The target was a lipoyl-binding domain-containing protein from Halobacteria.

Target sequence: MSDEIVAVESETVWPADSDDVEEAIVSSWFVREGTAVTEGDPIAEIQIEKVSLDVPAPATGEIHELLVDEQGEFERGDTLARISTDQ

Starting minibinder sequence: SRRVEEFAERFERKAEEILAKYAGGGPEAEEEAGEEHAALLREHARFLQENPGLSAEDAEFLRALRRRYVKRILDLLDRLR

Backbone model:
Amino acid sequence: MSDEIVAVESETVWPADSDDVEEAIVSSWFVREGTAVTEGDPIAEIQIEKVSLDVPAPATGEIHELLVDEQGEFERGDTLARISTDQ
Amino acid sequence: SRRVEEFAERFERKAEEILAKYAGGGPEAEEEAGEEHAALLREHARFLQENPGLSAEDAEFLRALRRRYVKRILDLLDRLR
Repeated sequence: MSDEIVAVESETVWPADSDDVEEAIVSSWFVREGTAVTEGDPIAEIQIEKVSLDVPAPATGEIHELLVDEQGEFERGDTLARISTDQ
Repeated sequence: SRRVEEFAERFERKAEEILAKYAGGGPEAEEEAGEEHAALLREHARFLQENPGLSAEDAEFLRALRRRYVKRILDLLDRLR
């Protein structure tokens, strides 16, 4: 049995109709490093252009790292956070 | 709108209960508060998803309400360590 890290990938939440937009910001984090999460839980709000979106947890586990600061800018394809699943 | 106002009132009531548990409730209340916090965020997300016709003003009002609540939660969690 090995520990696993699941990345919260910005690519997976990027809207299909926003292909021309390459940058976004984290409007708000709803969690801290160490917070327990269940798959599907909203963990952040991001803003892409004028559209706000919620970011769901991709897996059940514990927040290992938050990689973008609140109000921080990121690019499509960046990892936003890492979740430890402790399998 | 009335739906938005009613949801906001319920959201605020639940938020204050959760904050109170973190502020003074001890380990069992804190565990309950954590579960309730996640559930409240899911309720908020579901409300926006189920009401896609909300005006931009109403949607932003609800998002700002959530952002203010989350800031209070995180500030409290900083103090509990």

All structures and binding outcomes described here were computed predictions, not laboratory measurements.

## Variant 1

Together, the binder replacements R42I, R63Y and V70Y gave a much lower predicted affinity than the starting sequence. R42, on helix 2, had formed a salt bridge with target D41. On helix 3, R63 had paired with target E45 and D54, while V70 had rested against target F30. The variant could not be placed reliably, so lost charge pairing and crowding by tyrosine were only possible explanations.

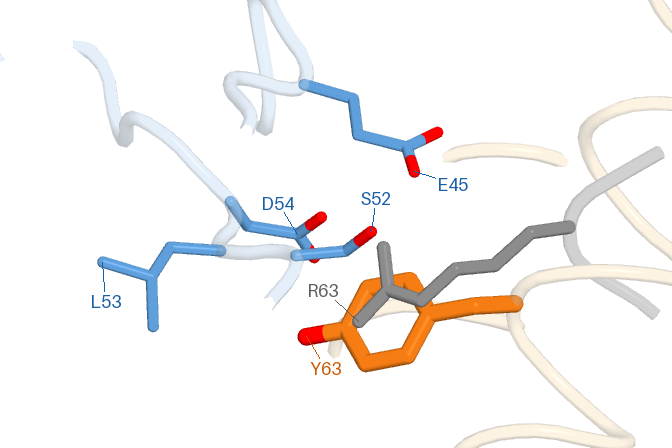
R63Y beside target E45, S52, L53 and D54, with the old side chain gray, the new one orange and target residues blue. Dashes in these pictures mark polar contacts in a single prediction; the text follows the consensus of the predictions, so the two can differ.

## Variant 2

A45L, L48F, R66V and L74A were predicted to weaken binding relative to the parent sequence, still the starting design. V66 touched target F30 but lacked the arginine's salt bridges to target E45 and D54, and A74 gave up packing and a backbone hydrogen bond with target R32. These losses apparently outweighed L45's firmer contact with target P42 and D54 and a new hydrogen bond from binder H44 to that aspartate. Position 48 made no lasting contact.

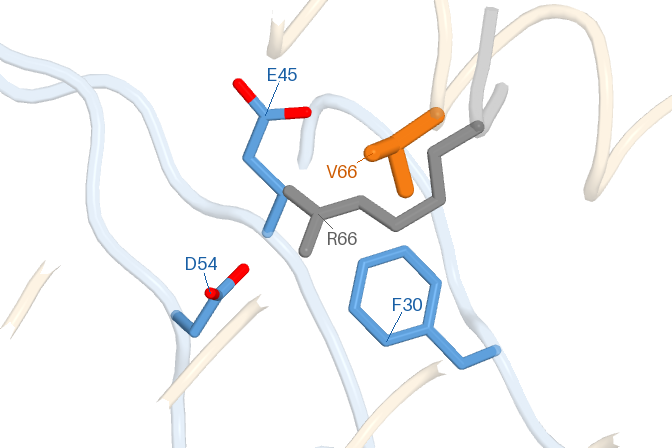
R66V with target F30, E45 and D54.

## Variant 3

With R63L, R66Y, L74I and L77G, the design was expected to be a much weaker binder. No dependable bound arrangement emerged. Both arginines that had paired with target E45 and D54 were gone, a plausible cause, and glycine at binder position 77 may also have destabilized helix 3.

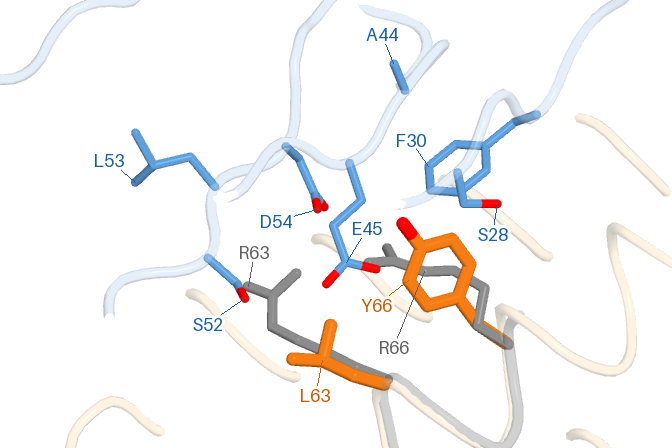
R66Y and R63L, overlaid on the parent's pose, with target S28, F30, A44, E45, S52, L53 and D54.

## Variant 4

R66F alone lowered predicted affinity sharply. Phenylalanine still lay against target F30 but could not form salt bridges with target E45 and D54, and a new bridge from binder K71 to target E70 did not compensate. Arginine probably suited this site because it did two jobs, packing against an aromatic ring while offering positive charge to two acids.

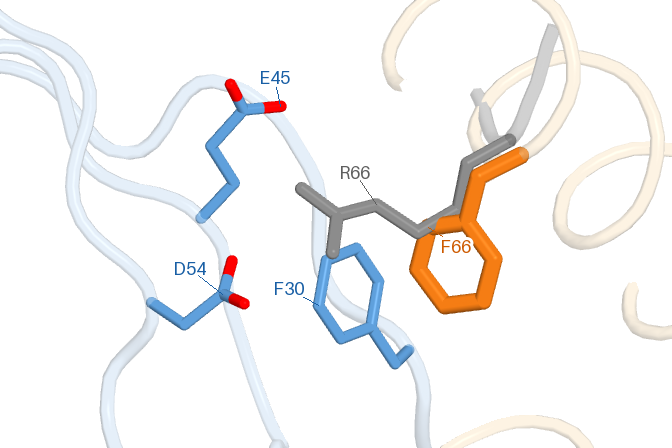
R66F with target F30, E45 and D54.

## Variant 5

R63K left predicted affinity about the same and was not kept. Lysine traded the arginine's salt bridges with target E45 and D54 for hydrogen bonds to the side chain and backbone of target S52. Either the new bonds compensated, or those bridges mattered less than the ones from binder R66.

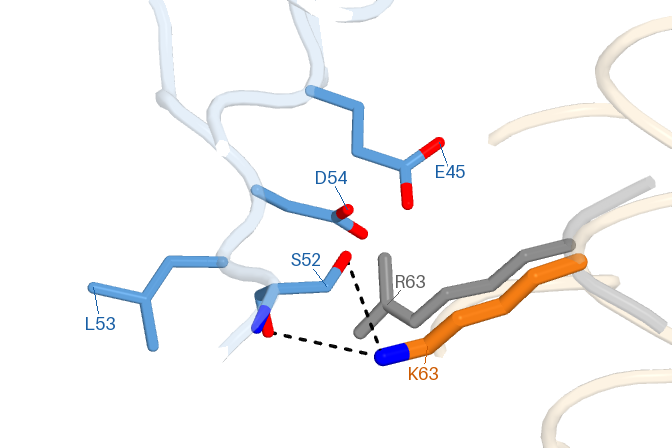
R63K with target E45, S52, L53 and D54.

## Variant 6

The combination of E16R, A38F and V70A was predicted to strengthen binding greatly, and it became the parent sequence. Where A38 had made no lasting contact, F38 reached from helix 2 to target V31, T35 and D41. A70 still touched target F30, and position 16 stayed out of the interface. Binder R42 and R67 added packing against target P42 and E45, respectively, although binder R81 came near the similarly charged target R32. The extra surface covered by the phenylalanine ring was the likeliest benefit, but that replacement was not tested alone.

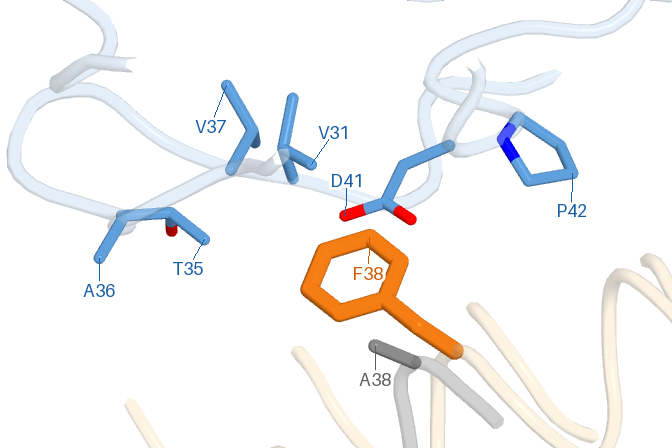
A38F with target V31, T35, A36, V37, D41 and P42.

## Variant 7

F38G, L41Y, L77V and R81M gave a lower predicted affinity than the new parent sequence. Glycine erased the ring's contacts with target V31, T35 and D41, V77 no longer reached target R32, and binder H37 lost its hydrogen bond to the backbone of target F30. Y41 kept the leucine's contacts with target F30 and P42. M81 removed a possible repulsion from target R32, but the lost contacts seemed to count for more.

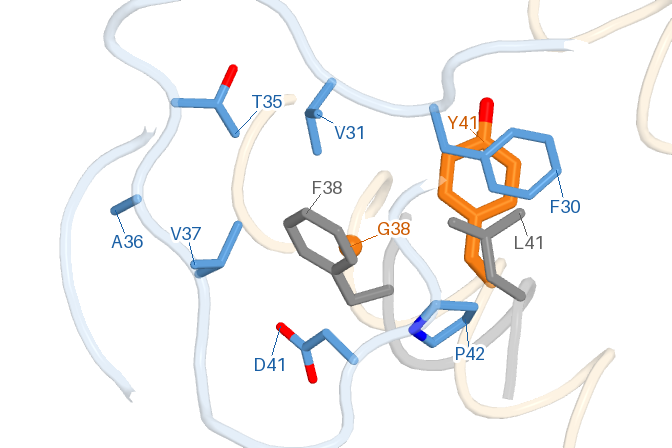
F38G and L41Y with target F30, V31, T35, A36, V37, D41 and P42.

## Variant 8

Introducing H37F, R63I and R67L was predicted to weaken binding greatly. F37 could not make the histidine's hydrogen bond to the backbone of target F30. I63 lost salt bridges to target E45 and D54, and L67 lost another to target E45. All three new side chains only grazed the target, suggesting that polar interactions had been surrendered with little hydrophobic packing in return.

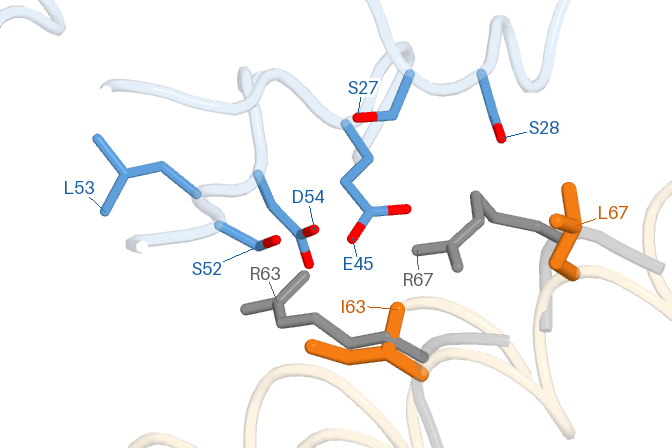
R63I and R67L with target S27, S28, E45, S52, L53 and D54.

## Variant 9

The variant carrying L41V, R42V, R63K and R66F was expected to be a far weaker binder. Its position on the target was too uncertain to read contacts from. R66F had been very costly alone and R63K neutral, making the former a reasonable suspect. R42V also removed the charge that had paired with target D41, and L41V shortened a side chain that had met target F30 and P42.

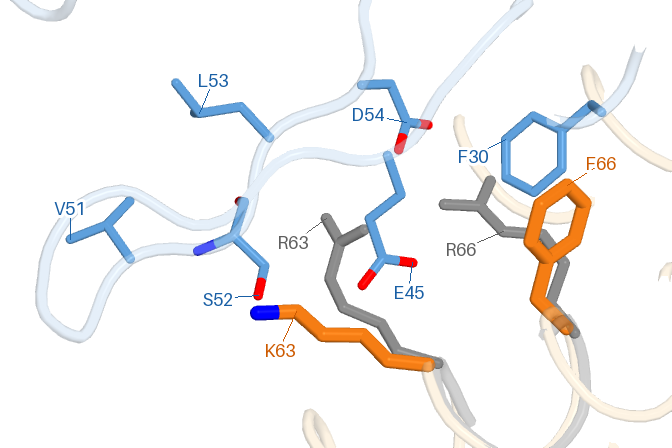
R63K and R66F, overlaid on the parent's pose, with target F30, E45, V51, S52, L53 and D54.

## Variant 10

After F38H, R63L, R66F and L77Q, predicted affinity was far lower. Again the model offered no trustworthy complex. Two positive partners of target E45 and D54 had been removed, probably a major cost. More polar side chains had also replaced F38, which had covered target V31, and L77, which had touched target R32.

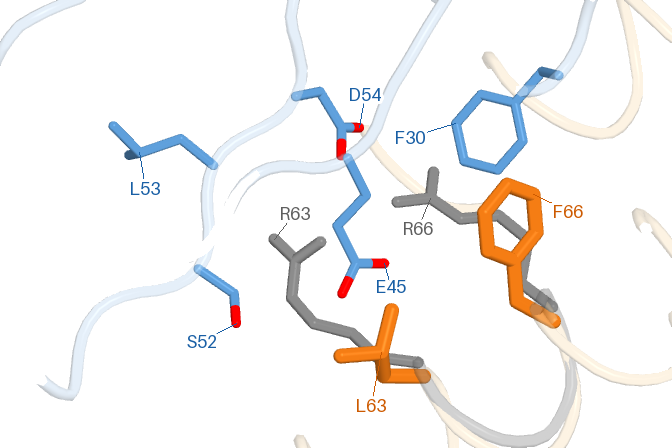
R63L and R66F, overlaid on the parent's pose, with target F30, E45, S52, L53 and D54.

## Variant 11

L41Y, R42M and L74K brought a large drop in predicted affinity. M42 touched target D41 without the former salt bridge, and Y41 lost contact with target P42. K74 exchanged the leucine's packing against target V31 for a hydrogen bond to the backbone of target W29 and a salt bridge with target E70. Target R32 switched partners from binder D78 to binder E30, and binder H37 lost its hydrogen bond. The new interactions apparently did not repay those they displaced.

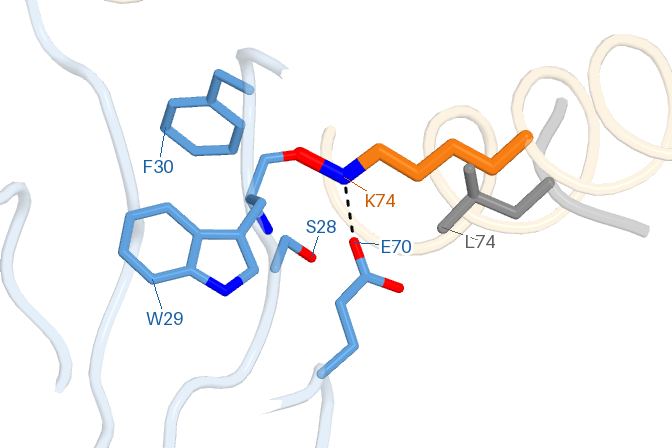
L74K, with the old binder overlaid on the new pose, beside target S28, W29, F30 and E70.

## Variant 12

The single replacement H37Y was predicted to strengthen binding and was carried forward. Tyrosine preserved the hydrogen bond to the backbone of target F30 and added packing against that residue. Binder L74 also gained contact with target F30, while target R32 gained a salt bridge with binder D75 and was no longer close to binder R81. A ring bearing a hydrogen-bond donor seemed to suit this site; the phenylalanine in variant 8 had supplied only the ring.

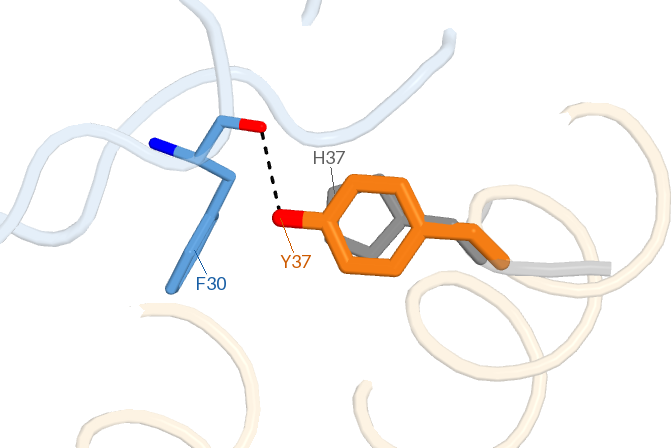
H37Y with target F30.

## Variant 13

Reverting an earlier replacement with R16E made no appreciable difference to predicted affinity, so the parent sequence kept R16. Neither side chain at this helix 1 position engaged the target steadily. This suggested that E16R had contributed little to variant 6.

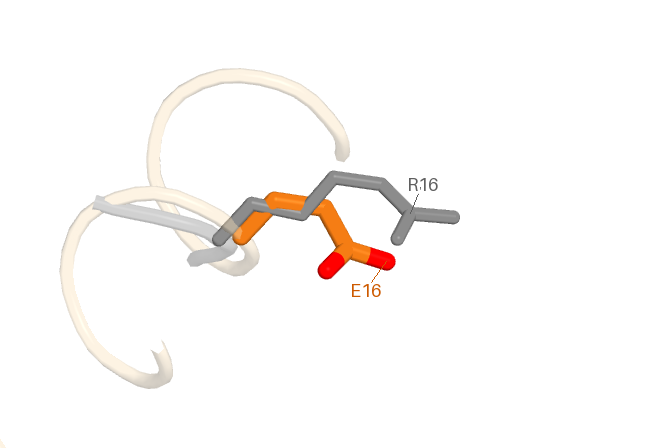
R16E, with no target residue near enough to draw.

## Variant 14

With G25A, E35R, A56E and A70V, predicted affinity was higher, and all four entered the parent sequence. Only position 70 touched the target, meeting its F30 both before and after. Binder R81 gained a hydrogen bond to the backbone of target E33 and contact with target G34. However, binder R63 lost both salt bridges, binder Y37 lost its packing, and binder E60 approached the similarly charged target E45. These mixed changes did not explain the improvement.

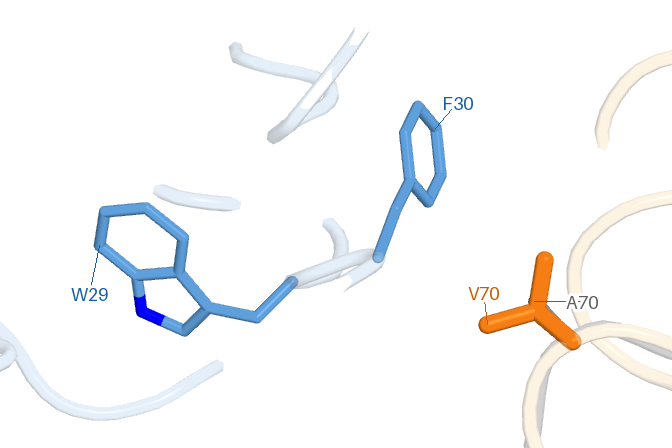
A70V with target W29 and F30.

## Variant 15

Y37H, F38A and K71E produced what was expected to be a much weaker binder. F38 had covered target V31, T35, V37 and D41, whereas alanine merely brushed the last of these, and binder R42 lost contact with target P42. H37 kept the hydrogen bond to the target backbone, and K71 had had only a marginal contact with target R32 to lose. Removing the phenylalanine was the most evident cost, though undoing H37Y and adding negative charge against an acidic target may have contributed.

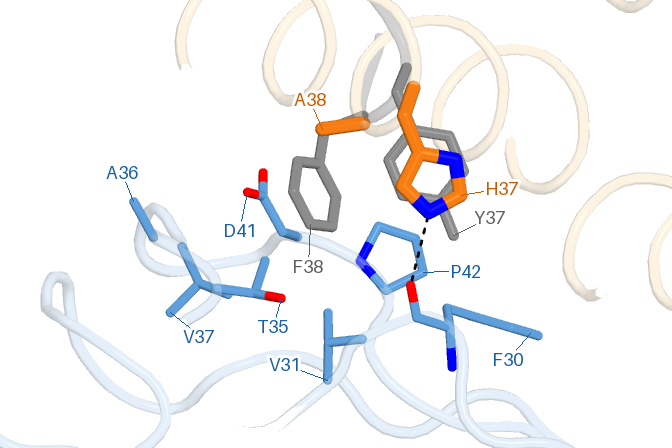
F38A and Y37H with target F30, V31, T35, A36, V37, D41 and P42.

## Variant 16

F38L, L41V, R63Q and R67P were together predicted to weaken binding severely. L38 only skimmed the patch that phenylalanine had covered, and P67 lost the salt bridge to target E45. V41 retained contact with target F30 and P42, while Q63 formed a hydrogen bond with target E45. Proline lacks the backbone hydrogen-bond donor that a helix relies on, so it may also have disturbed helix 3.

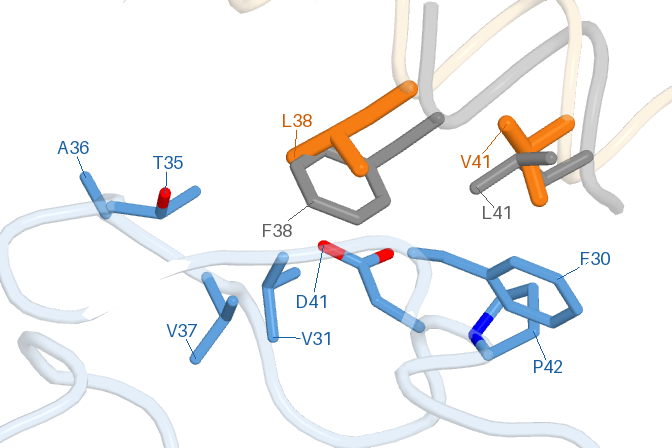
F38L and L41V with target F30, V31, T35, A36, V37, D41 and P42.

## Variant 17

Following K14R, A64E, L65M and V70A, predicted affinity was essentially unchanged, and the parent sequence stood. The first three positions made no lasting target contact, and alanine touched target F30 as valine had. Binder R63 regained its bridges to target E45 and D54, and binder K71 paired with target E70, showing that extra modelled salt bridges need not raise predicted affinity. The result also cast doubt on A70V as the source of the gain in variant 14.

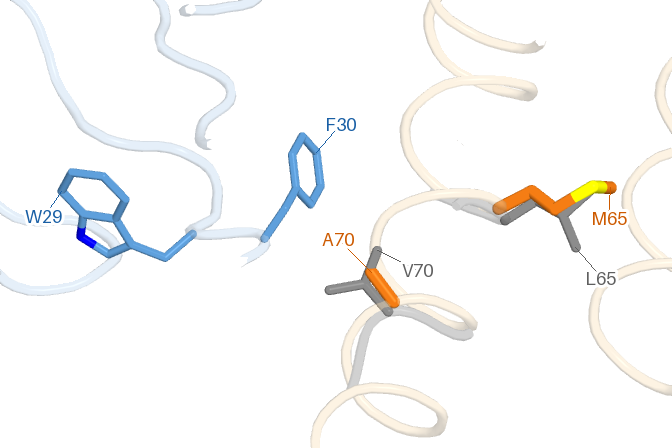
V70A and L65M with target W29 and F30.

## The resulting design

Variant 14 was the best overall, with a much higher predicted affinity than the start and a confidently modelled interface. It carried E16R, G25A, E35R, H37Y, A38F and A56E, with position 70 back at valine.

Final sequence: SRRVEEFAERFERKAREILAKYAGAGPEAEEEAGREYFALLREHARFLQENPGLSEEDAEFLRALRRRYVKRILDLLDRLR

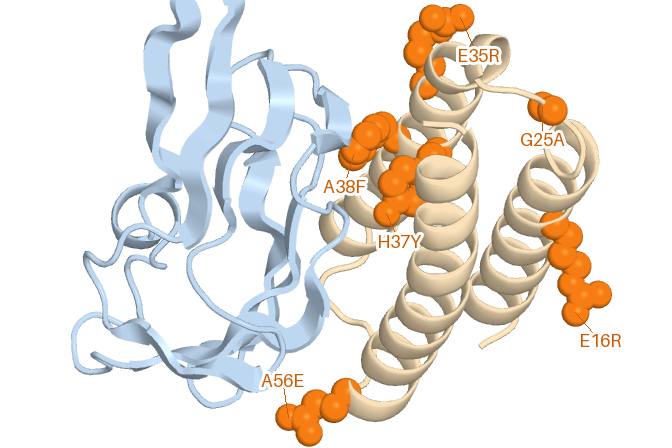
The whole final complex, with the target pale blue, the binder pale orange and side chains that differ from the start as orange spheres.

The predictions favored a binder that surrounded target F30 and its neighbors with aromatic and aliphatic side chains. On helix 2, this meant tyrosine at 37 to bond with the target backbone, the only improvement shown by a lone replacement. It also meant phenylalanine at 38 to cover target V31, T35, V37 and D41, and leucine at 41 against target F30 and P42. Helix 3 completed the patch with valine or alanine at 70 and leucine at 74.

Around that patch, the predictions favored complementary charge. The clearest case was binder R66, which met target E45 and D54 while lying against target F30. Binder R42 and R67 paired with target D41 and E45, respectively, although neither was replaced alone. Binder position 63 accepted arginine or lysine, and the acids at binder 75 and 78, never varied, paired with target R32.

The changes to avoid, on these predictions, were hydrophobic replacements of the interface arginines, especially binder R66. Evidence from combined replacements also argued against a smaller side chain at 38, lysine at 74, and glycine or proline within the binder's contacting helices.